# Designing a minibinder against a Cd(II)/Pb(II)-responsive regulator

How do you bind a surface where a few hydrophobic side chains sit among arginines and carboxylates? Burying the nonpolar groups is attractive, but covering their charged neighbors strips away water that the binder has to replace. That is the problem posed by this site on a Cd(II)/Pb(II)-responsive transcriptional regulator from Pseudomonadota. All structures and binding effects here are computed rather than measured, and may be mistaken.

Target sequence: MRIGELAQSCCVDADTIRFYEKRGLLPPPQRQSNGYRSFDTQHVERLAFIRHCRALDMSLAEIQRLLDAGSHPDADCGDINALIDNHLDTLRQRIASMQALEQQLQALRSRCGEHRAVEACGILNELTAVAIGSVSDGAGVEIGPGADDGAGER

Starting 87-residue minibinder: NYYKKAKALMIEFLERLAQQGGKKAKLARLMLEDLESETFTDDDIEDYIDFLFDDEDFADFLDLDKEDKKEYRKLVKKIKKLRKKRQ

Backbone model:
């Protein structure tokens, strides 16, 4: 099949498929007598695999390492297990950071239950006091995984 | 030090392309996602440098116009200079 048919079948645009080919994530396609690229079911299966790994929030570098490990059927699965364990550990750290952030926001919200003048606002007073303390100490503030939407790249 | 500097130069160039729209901007954003990944190693950066040094393939792949080709060649020259300094 041609690249346009592959793109439509896999819901991956043709430029992204060409990038994956150049990146080494796809095997090179066969060339037809007219010079056109010809893709087969192995390319469909590979693109489906890549899409699934991306849905698990894996980077292209991690996907490449999985593909390299899988190309050695006699090799031990230890490298694959280690890669997945490392990815799980990263996810667990992000979950813990988000839970810590949730607790901090709950505590902050509880400081002011009524409408008051901004000068008397317990929330603003607490944020200001913590910011001043953090500048002098530099301690205790963990950076969470950021404000990503949890669906990977979008 | 070499990989960090080379990576920063590549990111600067690709960010400029990503602002221009079209095919080259889409592909530049894919490359930026790679380069900015926390799991991207120095070996991965070396693979990108090798791709970057294949002038005909890289420029054609991104469909670079005349102005972008000038910036691309400056990038290649800067990275070659950094590689020499490492020796």
């Amino acid at each position: 099949m041609r690249i346009g048919e592959l793109a439509q079948s896999c819901c991956v645009d043709a430029d992204t498929i060409r990038f994956y080919e150049k990146r080494g994530l796809l095997p090179p396609p066969q060339r037809q007598s007219n010079g056109y690229r010809s893709f087969d079911t192995q390319h469909v299966e590979r693109l489906a695999f890549i899409r699934h790994c991306r849905a698990l929030d894996m980077s292209l570098a991690e996907i490449q390492r999985l593909l390299d490990a899988g190309s050695h059927p006699d090799a031990d699965c230890g490298d694959i297990n280690a890669l997945i364990d490392n990815h799980l550990d990263t996810l667990r750290q992000r979950i813990a950071s988000m839970q810590a952030l949730e607790q901090q926001l709950q505590a902050l919200r509880s400081r002011c239950g009524e409408h008051r003048a901004v000068e008397a606002c317990g929330i603003l007073n607490e944020l200001t006091a913590v910011a001043i303390g953090s500048v002098s100490d530099g301690a205790g503030v963990e950076i969470g995984p950021g404000a990503d939407d949890g669906a990977g790249e979008r | 030090n070499y990989y960090k500097k080379a990576k920063a130069l590549m990111i600067e160039f690709l960010e400029r392309l990503a602002q221009q729209g079209g095919k080259k901007a889409k592909l530049a954003r894919l490359m930026l996602e790679d380069l900015e990944s926390e799991t991207f190693t120095d070996d991965d950066i070396e693979d990108y440098i090798d791709f970057l040094f294949d002038d005909e393939d890289f420029a054609d792949f991104l469909d670079l116009d005349k102005e972008d080709k000038k910036e691309y060649r400056k990038l290649v020259k800067k990275i070659k200079k950094l590689r020499k300094k490492r020796q």

The binder meets the target through helices 2, 3 and 4 and the loop after helix 2. Each variant is compared with the parent, meaning the best design so far. Mutated residues always belong to the binder.

## Charged positions on helices 2 and 3

We begin with arginine in place of Lys26, a helix 2 residue that forms a salt bridge with target Asp13. Predicted binding is essentially unchanged, so the parent stays. The arginine reaches both Asp13 and Asp15, and binder Asp34 gains a hydrogen bond to the backbone of target Leu60. Extra ion pairing may be worth little here if water competes for the same charges.

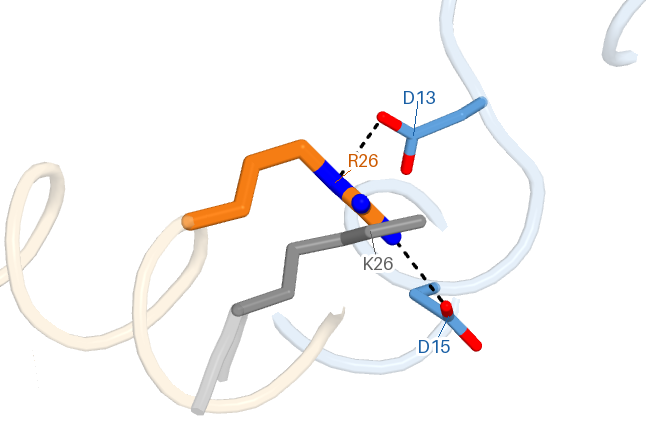
Arginine in place of Lys26 near target Asp13 and Asp15, with the old side chain gray, the new one orange and target residues blue. Dashes in these pictures mark polar contacts in a single prediction; the text follows the consensus of the predictions, so the two can differ.

On helix 3, Asp47 makes no consistent contact with the target. Arginine in its place is predicted to stabilize the complex and becomes part of the parent. It rests against target Gln64 and pairs with Asp68, though it also approaches the like charge of Arg23. Binder Thr41 gains a hydrogen bond to target Arg65, and binder Asp44 a salt bridge to Arg23. The longer side chain probably helps by reaching surface that aspartate cannot.

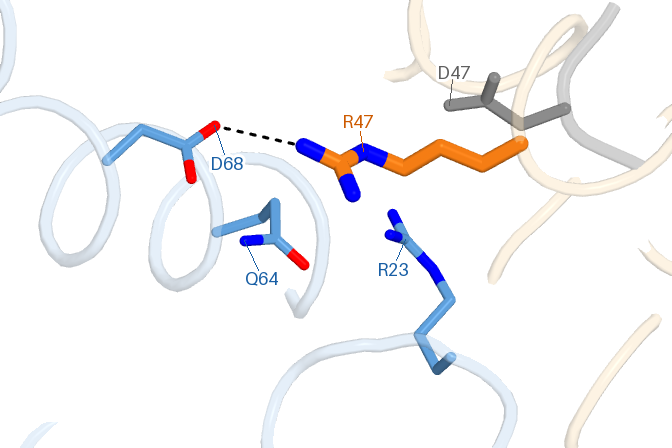
Arginine in place of Asp47, with target Arg23, Gln64 and Asp68.

The next variant puts arginine in place of Glu33, the helix 2 partner in a salt bridge with target Arg54. This is expected to reduce affinity and is dropped. Arg33 finds the target's Asp57, and binder Lys23 pairs with target Asp15, but the Thr41 hydrogen bond disappears. Arg33 also lies against Arg54, so the likely cost is an attraction turned into a repulsion.

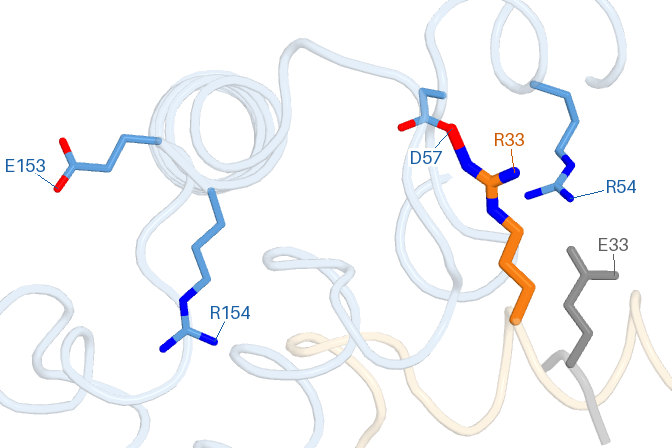
Arginine in place of Glu33, with target Arg54, Asp57, Glu153 and Arg154.

## Around target Arg23 and Ala61

Phe40, in the loop, only grazes target Arg23 and Ala61. With leucine in its place, predicted binding is improved, and the mutation is carried forward. Leucine brushes the same two residues just as lightly, and the Thr41 hydrogen bond to target Arg65 is lost. The contacts do not explain the gain.

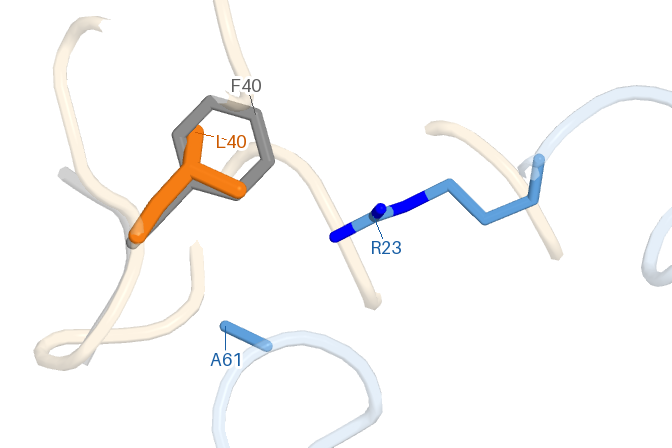
Leucine in place of Phe40, with target Arg23 and Ala61.

Now take leucine in place of Asp34, which sits on helix 2 against target Arg23 and Leu60 and forms a salt bridge with that arginine. The mutation is predicted to destabilize the complex severely and is discarded. No reliable binding mode emerges. Leucine might suit Leu60, but it presumably leaves Arg23 partly covered and short of a countercharge.

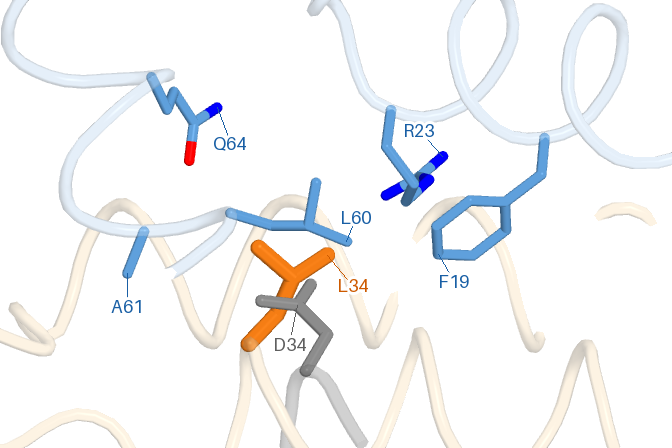
Leucine in place of Asp34, with target Phe19, Arg23, Leu60, Ala61 and Gln64.

Three mutations then come together: proline in place of Asp34, tyrosine in place of Arg47 and glutamate in place of Phe61. In the parent, Asp34 holds target Arg23, Arg47 touches that arginine and hydrogen bonds to its backbone, and Phe61 on helix 4 covers target Arg18, Phe19 and Lys22. The combination is strongly disfavored by the calculation and is not kept. The binder can no longer be placed with confidence. A helix-breaking proline, the lost salt bridge and a charge beside Phe19 are all plausible causes that this variant cannot separate.

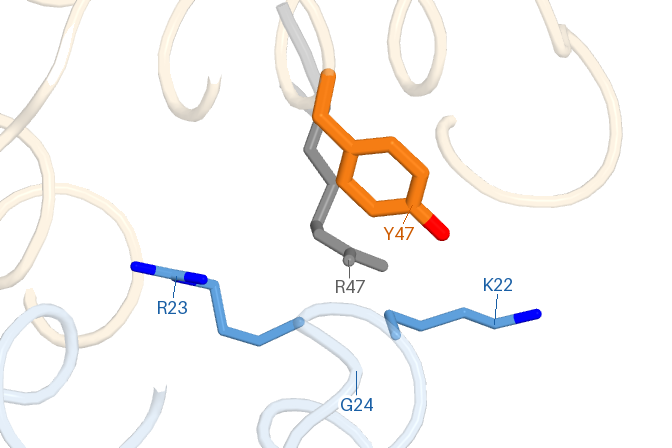
Tyrosine in place of Arg47, with the variant superimposed on the parent's pose and target Lys22, Arg23 and Gly24 drawn.

Another variant has phenylalanine in place of Met31, isoleucine in place of Leu40 and serine in place of Asp57. Met31 on helix 2 lies against target Phe19, Leu40 skims Arg23 and Ala61, and binder Asp57 on helix 4 pairs with target Lys22. The set is predicted to be deleterious, so the parent stands. Phe31 still meets Phe19, but Ile40 grazes only Ala61, Ser57 hardly reaches Lys22, and binder Tyr48 leaves target Arg23. Small gains at target Asp15 and Arg65 apparently do not compensate, though no single mutation can be blamed.

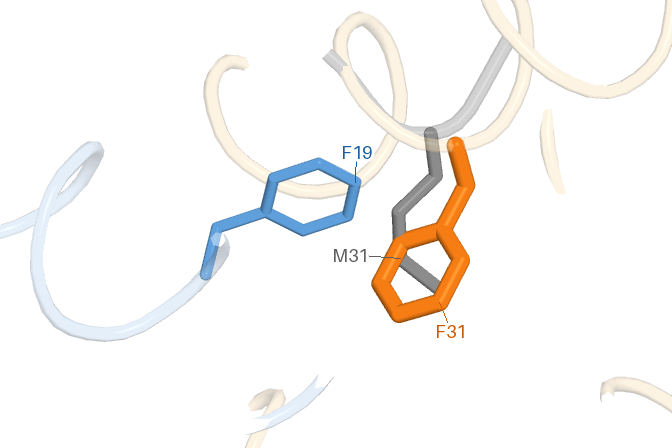
Phenylalanine in place of Met31, with target Phe19.

## Helices 2 and 3 and the loop between them

Methionine in place of Ile45 alters a helix 3 residue with no lasting target contact. It is predicted to be neutral and is not adopted. Methionine does not engage the target either, which probably explains the result, although binder Lys23 picks up a salt bridge to target Asp15.

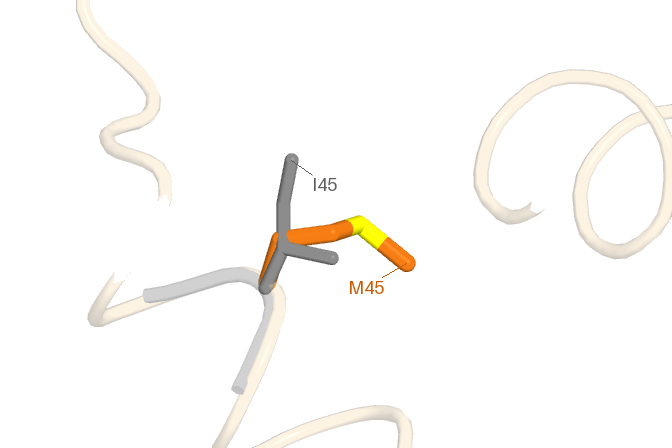
Methionine in place of Ile45, with no target residue close enough to draw.

Next come asparagine in place of Leu27, glutamate in place of Asp34 and aspartate in place of Thr41. Leu27 on helix 2 rests on target Asp15, Asp34 contacts Arg23 and Leu60, and Thr41 in the loop lightly touches Arg65. Predicted binding is sharply reduced, with no dependable docking arrangement, and the variant is rejected. Glutamate preserves the charge at position 34, so reach may matter there too, but either of the other mutations could be responsible.

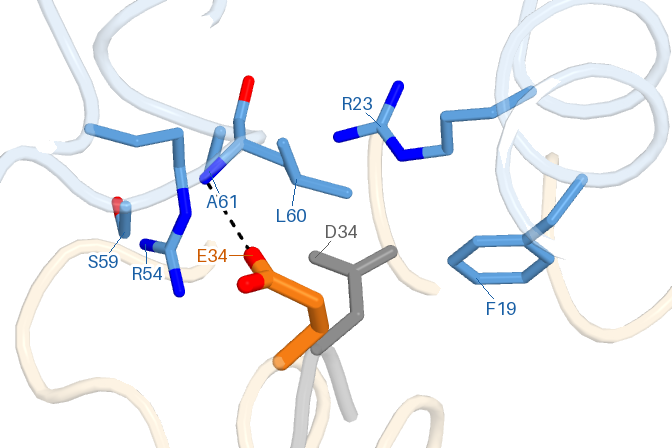
Glutamate in place of Asp34, with target Phe19, Arg23, Arg54, Ser59, Leu60 and Ala61.

Consider tyrosine in place of both Lys26 and Ser37, plus asparagine in place of Thr39. In this parent Lys26 pairs with target Asp13 and Asp15, Ser37 on helix 2 just reaches Ser59, and loop residue Thr39 hydrogen bonds to Ser59 and touches Glu62. Together they are expected to reduce affinity, and none is retained. Tyr26 hydrogen bonds to target Thr16, Tyr37 spreads over Ser59, Ala61 and Glu62 with a hydrogen bond to the last, and Asn39 makes a backbone hydrogen bond to Arg65. These new contacts perhaps fail to repay the cost of covering polar surface.

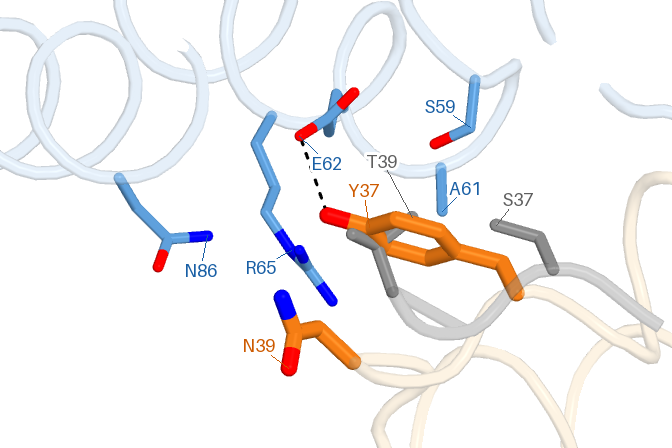
Tyrosine in place of Ser37 and asparagine in place of Thr39, with target Ser59, Ala61, Glu62, Arg65 and Asn86.

Alanine in place of Lys26, on its own, removes the side chain that pairs with target Asp13 and Asp15. The effect is predicted to be neutral, and the parent keeps its lysine. Ala26 loses touch with the target while other contacts shuffle: binder Leu30 reaches target Leu60, for example, and binder Phe61 leaves Lys22. Together with the arginine result, this suggests that the salt bridges at position 26 contribute little overall.

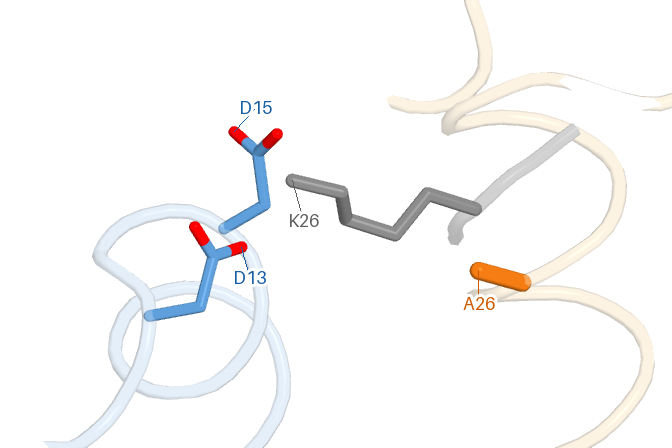
Alanine in place of Lys26, with target Asp13 and Asp15.

Asp44 on helix 3 forms salt bridges with target Arg23 and Arg65. Asparagine in its place leaves predicted binding about the same and is not taken up. It still lies against Arg23 and now hydrogen bonds to Gln64, while binder Arg47 bonds to the backbone of target Lys22 and escapes the charge of Arg23. Those adjustments may offset the missing ion pairs.

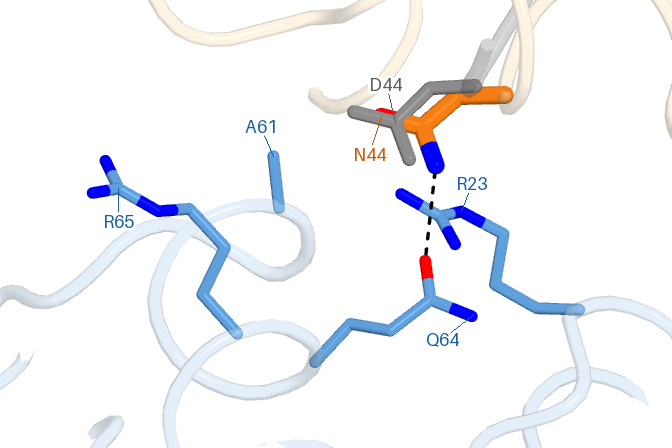
Asparagine in place of Asp44, with target Arg23, Ala61, Gln64 and Arg65.

What about serine in place of Asp34, the residue lodged against target Arg23 and Leu60? This is predicted to be highly deleterious and is set aside. The calculation settles on no trustworthy pose. Since small, polar serine fares as badly as leucine, the likely requirement is a carboxylate positioned for Arg23.

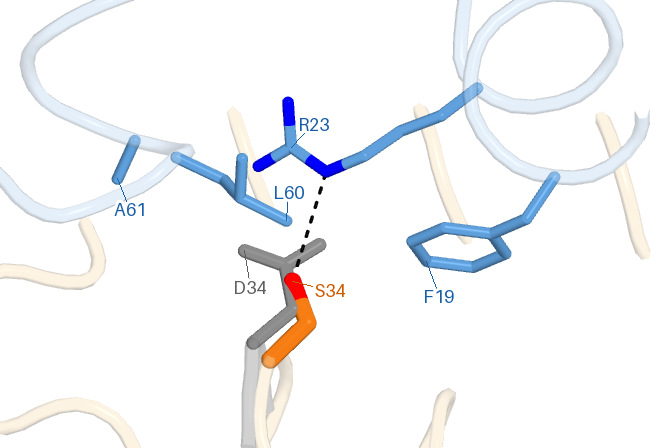
Serine in place of Asp34, with target Phe19, Arg23, Leu60 and Ala61.

## Helix 1 and the surface from target Phe19 to Arg65

Valine in place of Leu17 changes a helix 1 residue that has no regular contact with the target. It is favored by the calculation and joins the parent. Valine also stays clear of the target, but binder Leu30 gains contact with Leu60, Asp34 hydrogen bonds to the Ala61 backbone, and Ser37 replaces Thr39 as the partner of target Ser59. Binder Lys23 also moves away from the like charge of target Arg18. The effect is presumably indirect, perhaps through the seating of helix 2.

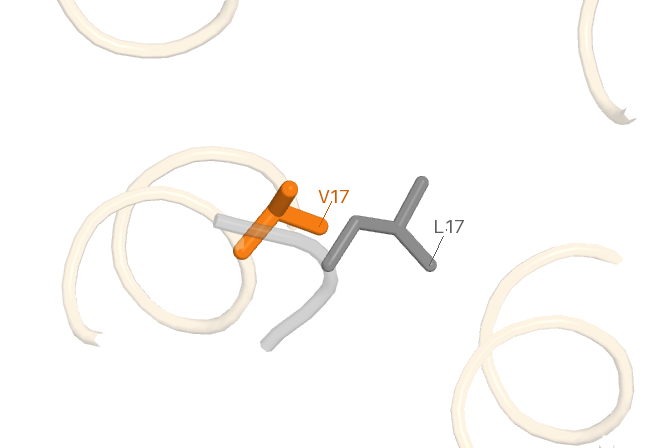
Valine in place of Leu17, with no target residue near enough to show.

Leu30 on helix 2 now spans target Phe19 and Leu60. Serine in its place is predicted to destabilize the complex, so leucine stays. Serine makes only glancing contact with Phe19, and the Asp34 hydrogen bond to Ala61 is lost. A small hydroxyl side chain probably leaves this hydrophobic patch poorly covered.

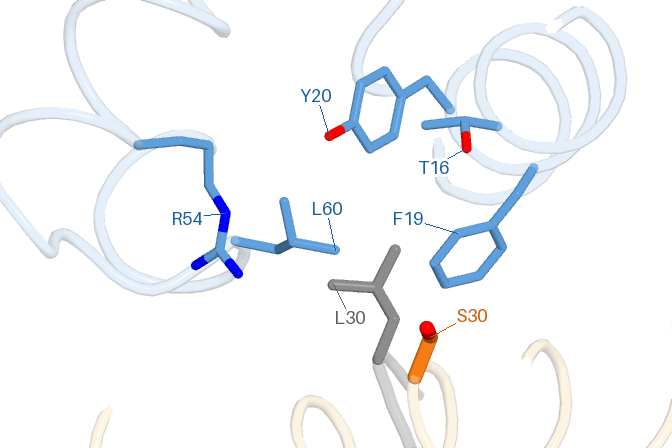
Serine in place of Leu30, with target Thr16, Phe19, Tyr20, Arg54 and Leu60.

In the loop, Thr39 touches target Ala61, Glu62 and Arg65, with a backbone hydrogen bond to the arginine. Methionine in its place is expected to have little effect on affinity and is not carried forward. It gives up Ala61 but keeps the rest. A bond made through the backbone plausibly tolerates a different side chain.

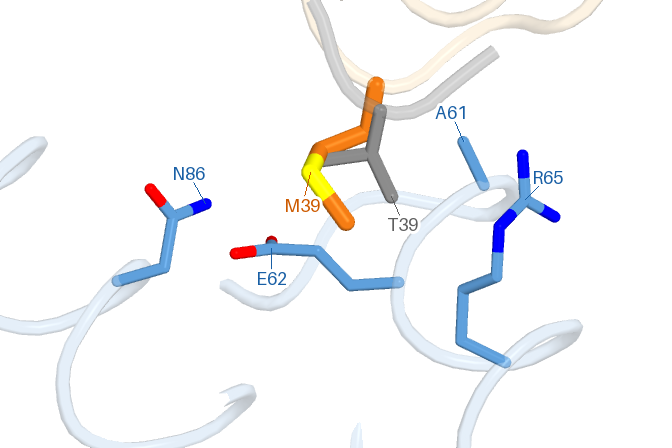
Methionine in place of Thr39, with target Ala61, Glu62, Arg65 and Asn86.

Another variant combines glutamate in place of Asp44 with methionine in place of both Phe51 and Phe61. Asp44 pairs with target Arg23 and Arg65, Phe51 on helix 3 touches Lys22, and Phe61 lies over Asp15, Arg18 and Phe19. The trio is expected to enhance affinity and becomes the parent. Glu44 keeps both salt bridges, Met51 contacts Phe19, Lys22 and Arg23, and Met61 covers Arg18, Phe19 and Lys22. Binder Leu27 also reaches Phe19 and Arg47 bonds to the Lys22 backbone, while some contacts with Ser59 and Ala61 lapse. Flexible methionines may fit around Phe19 better than rigid rings do, but the credit belongs to the set.

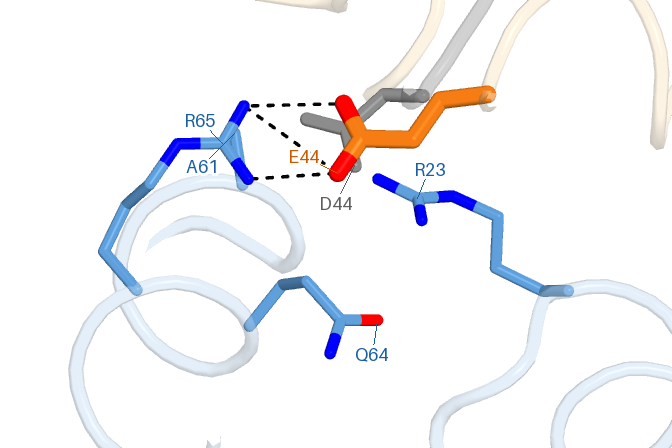
Glutamate in place of Asp44, with target Arg23, Ala61, Gln64 and Arg65.

## The assembled interface

That variant is the best overall, with a confidently modelled interface and predicted binding far better than at the start. It carries Val17, Leu40, Glu44, Arg47, Met51 and Met61.

Its sequence: NYYKKAKALMIEFLERVAQQGGKKAKLARLMLEDLESETLTDDEIERYIDMLFDDEDFADMLDLDKEDKKEYRKLVKKIKKLRKKRQ

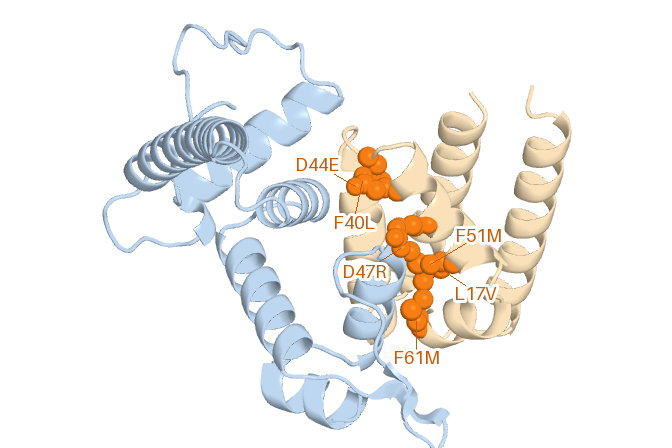
The whole complex, with the target pale blue, the binder pale orange and side chains that differ from the start as orange spheres.

The predictions favor a nonpolar collar around target Phe19, supplied by binder Leu27, Leu30, Met31, Tyr48, Met51 and Met61, with Leu30 also covering target Tyr20 and Leu60. Around it they favor acids facing the target's basic residues, above all Asp34 for Arg23, and also Glu33 for Arg54. In the model, binder Glu44 pairs with Arg23 and Arg65, while binder Asp54, Asp57 and Asp60 serve Lys22 and Arg18, though these last three are not tested individually.

Arginine is preferred to aspartate at binder position 47, and the smaller Leu40 and Val17 are favored for less evident reasons. Positions 26, 39 and 45 tolerate the single substitutions tried, and position 44 accepts a neutral amide. On these predictions, avoid replacing Asp34, putting a positive charge opposite target Arg54, or trading Leu30 for a small polar residue.